Interviewer: How does the starting design, a 76-residue minibinder, sit on its target, a DUF192 domain-containing protein from Eubacteriales?

Starting design: DFFFKMSKEEKEIMKKAAKLLKKLFKDEGDFELFMTAFFVALAKGKPEEFYKYLEEFAEGKITLEEFEKKLEKLLQ

Target: MQLINQSTGRLVASQVGLAKTFWQRLKGLLGKKELPPGHGLAITPCYSIHTCFMRFPIDVVFLNKHGKVLHLIEHMTPWHFSPIIWNAVTVIELPFGSLQSSLLKPGDVLIFQK

Structure prediction before any mutation:
Amino acid sequence: MQLINQSTGRLVASQVGLAKTFWQRLKGLLGKKELPPGHGLAITPCYSIHTCFMRFPIDVVFLNKHGKVLHLIEHMTPWHFSPIIWNAVTVIELPFGSLQSSLLKPGDVLIFQK
Amino acid sequence: DFFFKMSKEEKEIMKKAAKLLKKLFKDEGDFELFMTAFFVALAKGKPEEFYKYLEEFAEGKITLEEFEKKLEKLLQ
């Protein structure tokens, strides 16, 4: 799946995986050594994430049920928990640096495309 | 630091859970996954419930599948 900022027309990520089952969501990026540029993981349903046992930092985007950006975390390092984000339904995990390069901001609307 | 913020009681139950999980799950990936589940339970204020289910599994009172289902319910 591709992740596109509908508000700006920019591509956010070209290869976004999906974690939907409880164990997929809990596992997240566990066991990976990196997240390559253009890759990402969408976790749904989700309103808070962890980075336990992760080996690299990430950028994080919280979306409501309409794909609207509610909250952003830049440079989430291993061994942290995010706050609980009200009304978040989907969390996108992206390579560190993705938020700066994409210029995403709260209120932007993101869409997934094949 | 994540571990710096834990109370003495939370650190003790974490150490007990880690020891038991390491004994039960020899695969490093499995150990990390269930230890991650423990940390999620801790963040939700439910480390004792996690440990109770872990003990039941370790004692053979429930199967792995039953343990997994109890964790899914606990951590939803």

Designer: Binder helix 2 covers a largely hydrophobic surface: L33 meets target W23, L26 and K27, T36 meets L26 and H50, and F39 meets C52, F53, W79 and F81. Helix 4 rests against target F22 and W23, and the N-terminal loop reaches target W79 and F81. All structures and binding outcomes here come from computation, not measurement.

Interviewer: What does mutating the binder with F2I+A43Q do?

Designer: It comes out ahead in the prediction and becomes the best design so far. Loop residue F2 contacts only target F81, whereas I2 adds W79, H80 and a backbone-to-backbone hydrogen bond with W79. Q43 keeps alanine's contact with target F81, and T36 gains target C52. A better anchored loop may explain the gain, though neither mutation is isolated.

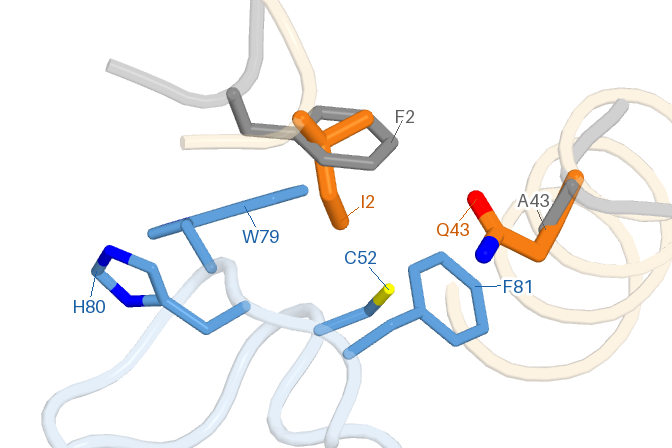
F2I+A43Q, with old side chains gray, new ones orange, and target C52, W79, H80 and F81 blue. Only one of the repeated predictions is pictured each time, with dashes for its possible hydrogen bonds; a bond that most other predictions lack is treated as absent in the text.

Interviewer: Building on that, what about E32M+E72F?

Designer: It scores far below. M32 adds target L30 to glutamate's contact with F53. On helix 4, F72 keeps target F22 but loses both packing and a hydrogen bond with W23, which binder L71 also leaves. That loosening may outweigh the added contact.

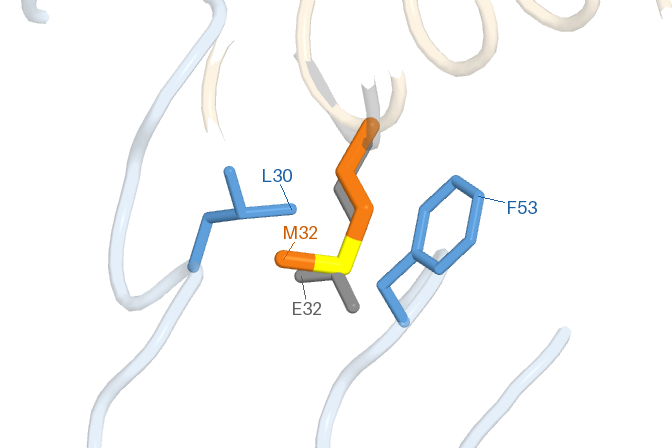
E32M beside target L30 and F53.

Interviewer: And E32L+Q43G?

Designer: That falls far behind. L32 still meets target F53, but glycine, having no side chain, gives up target F81. Binder I2 also loses target W79 and H80, hydrogen bond included, suggesting that position 43 helps support the loop.

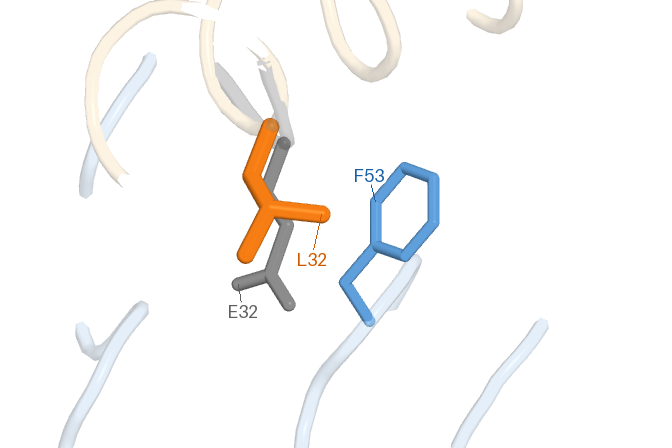
E32L beside target F53.

Interviewer: How does L71W+L75I fare?

Designer: Far below the best design so far. These helix 4 leucines contact target W23 and F22, respectively. The variant cannot be placed reliably, so a poor fit of bulky tryptophan or beta-branched isoleucine is only a guess.

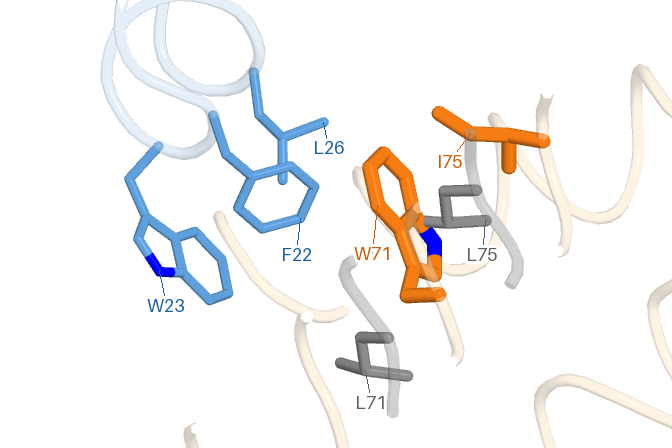
L71W+L75I with target F22, W23 and L26.

Interviewer: What happens with I2K+L33F?

Designer: It comes out far behind. K2 loses all of isoleucine's steady contacts, and F33 keeps target W23, L26 and K27 but drops L30, which leucine reaches in the best design so far. A charged side chain may suit the aromatic patch beside the loop poorly.

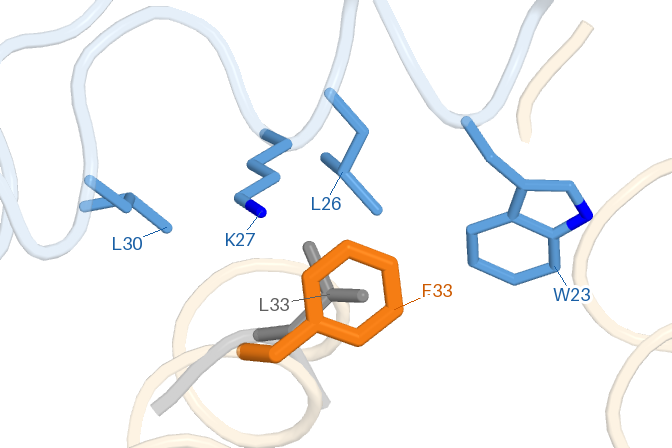
L33F among target W23, L26, K27 and L30.

Interviewer: What about A37K+K44E?

Designer: The prediction puts it far behind. On helix 2, A37 only grazes target L26, and K44 target Y47. Lysine may be too long and polar at 37, but there is no dependable bound structure to confirm that.

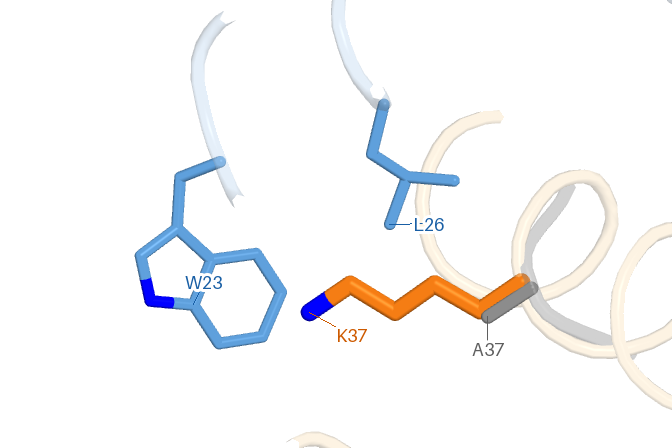
A37K near target W23 and L26.

Interviewer: And E68F+L75H?

Designer: It scores below the best design so far. F68 still meets target W23 and H75 target F22, while T36 loses target C52. Histidine may be a poorer hydrophobic partner than leucine, but the contacts explain little.

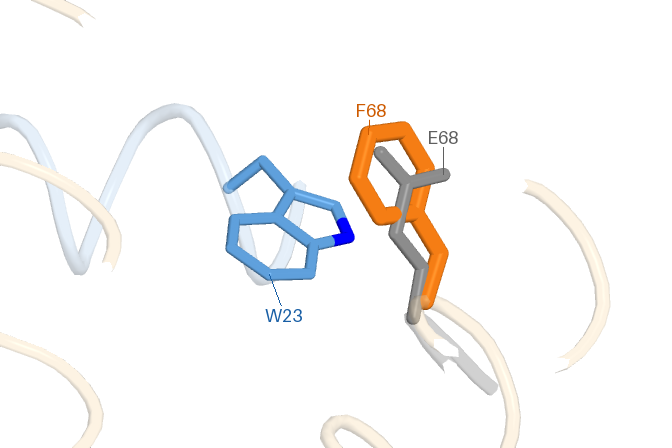
E68F beside target W23.

Interviewer: Where does E32Y+L71K land?

Designer: Far behind. E32 lies against target F53 and L71 against target W23, but the placement of their replacements is uncertain. Putting a charge where leucine covers an aromatic ring could be costly.

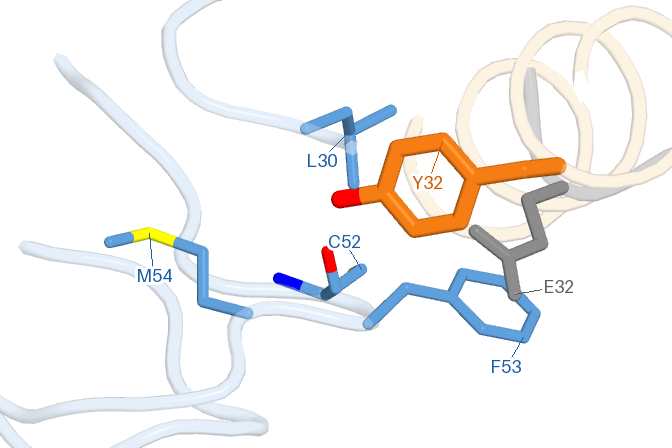
E32Y, overlaid on the earlier design's pose, with target L30, C52, F53 and M54.

Interviewer: How about L33Y+Q43F?

Designer: It scores far below. Both mutations enlarge interface residues, L33 by target W23 and L26, and Q43 by target F81. Crowding is plausible, though the model finds no convincing arrangement to inspect.

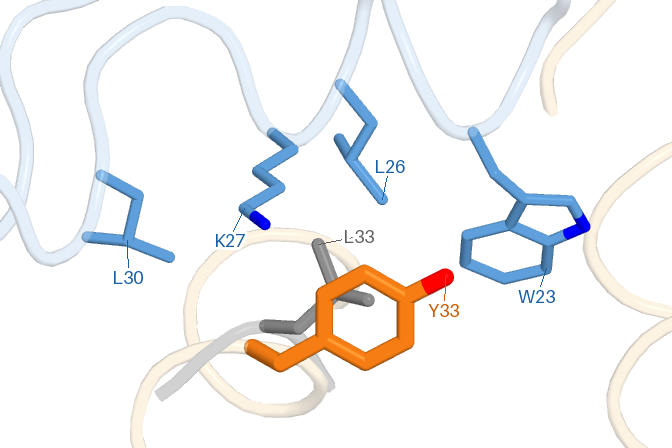
L33Y with target W23, L26, K27 and L30.

Interviewer: And D1F+L33Y?

Designer: Again far behind, with no reliable placement. D1 only brushes target W79 and H80, while L33 is central. Every variant with an aromatic at 33 has lost, suggesting limited room, although each carries another mutation.

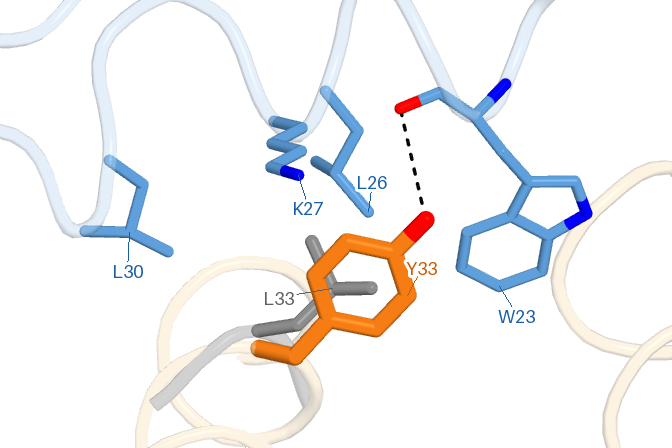
L33Y near target W23, L26, K27 and L30.

Interviewer: What does D1N+G29E do?

Designer: It comes out ahead, and both mutations carry forward. N1 skims target W79 and H80 as aspartate does. G29 has no steady contact, whereas E29 grazes target K27 and G31, and binder E32 gains target L30. Replacing glycine may steady helix 2, or removing the charge at 1 may help.

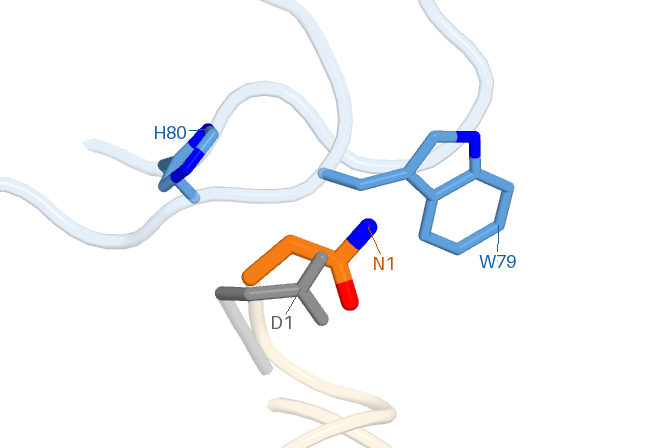
D1N beside target W79 and H80.

Interviewer: From there, what about T36S+L75W?

Designer: It falls far behind. T36 nestles against target L26, H50 and C52, which serine, a methyl group smaller, only brushes. W75 keeps target F22, but binder L71 and E72 lose their packing against target W23. Either the gap or the added bulk could be responsible.

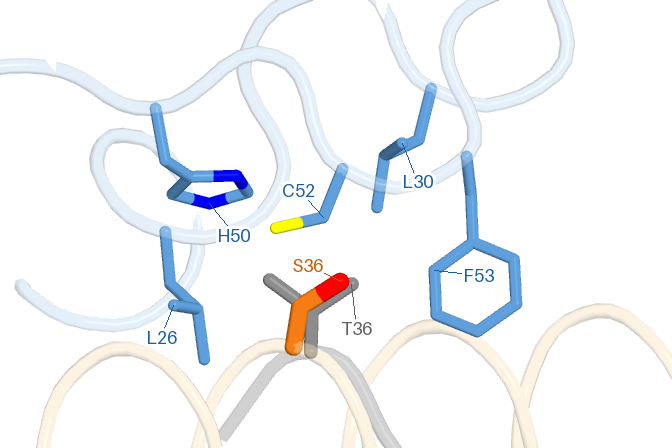
T36S among target L26, L30, H50, C52 and F53.

Interviewer: And A37K+L75W?

Designer: That scores far below. A37 sits near target L26 and L75 against target F22, but the new complex is too uncertain to read. Both mutations add bulk and appear in other losing variants, so neither can be singled out.

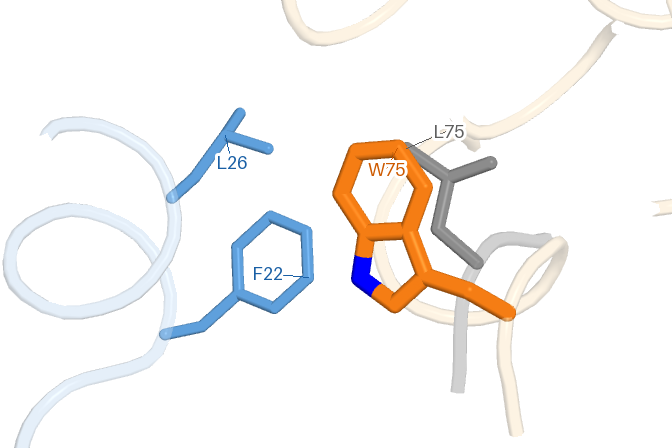
L75W, overlaid on the earlier design's pose, with target F22 and L26.

Interviewer: How does F4D+F34H compare?

Designer: It scores above the best design so far and replaces it. Loop position 4 has no steady target contact either way. H34 touches target W23 more lightly than phenylalanine does, while L33 regains target L30, a contact that had slipped. These phenylalanines seem dispensable, though the contacts do not settle why the pair helps.

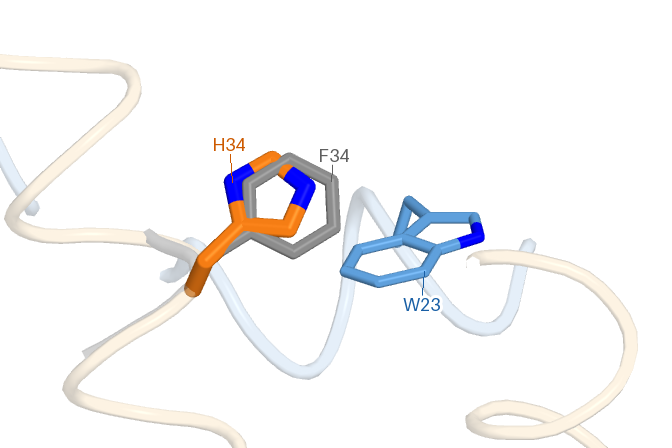
F34H beside target W23.

Interviewer: What about K44R+L75R?

Designer: It comes out behind. R44, like lysine, only skims target Y47. R75 keeps target F22 but brings a positive charge near target R25, and binder L71 loses target W23. Repulsion may contribute.

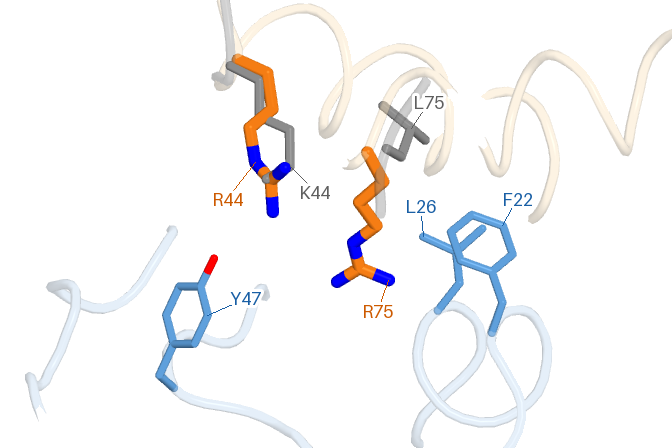
K44R+L75R with target F22, L26 and Y47.

Interviewer: And F3I+E29L?

Designer: It scores about level and is not kept. I3 preserves the contact with target W79. L29 presses against target L30, which glutamate only grazes, and binder E28 gains a salt bridge to target R55. However, binder E32 and L33 lose L30, so the changes may cancel.

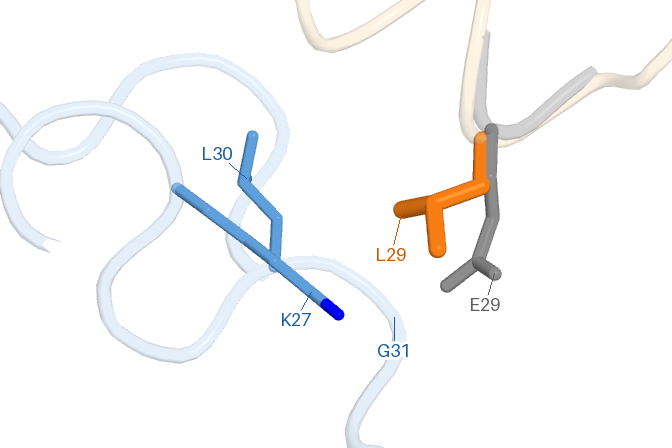
E29L near target K27, L30 and G31.

Interviewer: Which design is best overall?

Designer: The one carrying D1N+F2I+F4D+G29E+F34H+A43Q. It comes out far ahead of the start in the prediction, with a confidently modelled interface.

Its sequence: NIFDKMSKEEKEIMKKAAKLLKKLFKDEEDFELHMTAFFVALQKGKPEEFYKYLEEFAEGKITLEEFEKKLEKLLQ

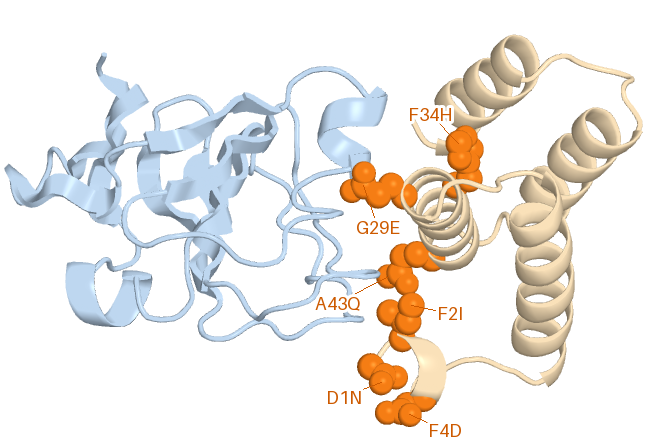
The final complex, with the target pale blue, the binder pale orange and side chains that differ from the start as orange spheres.

Interviewer: So what does this target want from a binder?

Designer: The predictions favor closely fitted, mostly hydrophobic packing. On helix 2, that means leucine at 33 against target W23, L26, K27 and L30, and threonine at 36 against target L26, H50 and C52. Binder E32 and M35 cover target F53, while F39, V40 and Q43 cover target F81, though 35, 39 and 40 are never varied. In the loop, they favor isoleucine at 2, with its backbone bonded to target W79, and a hydrophobic residue at 3. On helix 4, they favor leucines at 71 and 75 and glutamates at 68 and 72 around target F22 and W23. Polar residues suit the peripheral positions 1, 4, 29 and 34.

Because the mutations come in pairs, individual preferences remain inferences. Still, the predictions favor avoiding aromatics at 33, serine at 36, lysine at 2 or 37, glycine or phenylalanine at 43, replacement of L71 or L75, and hydrophobic substitutes for E32, E68 or E72.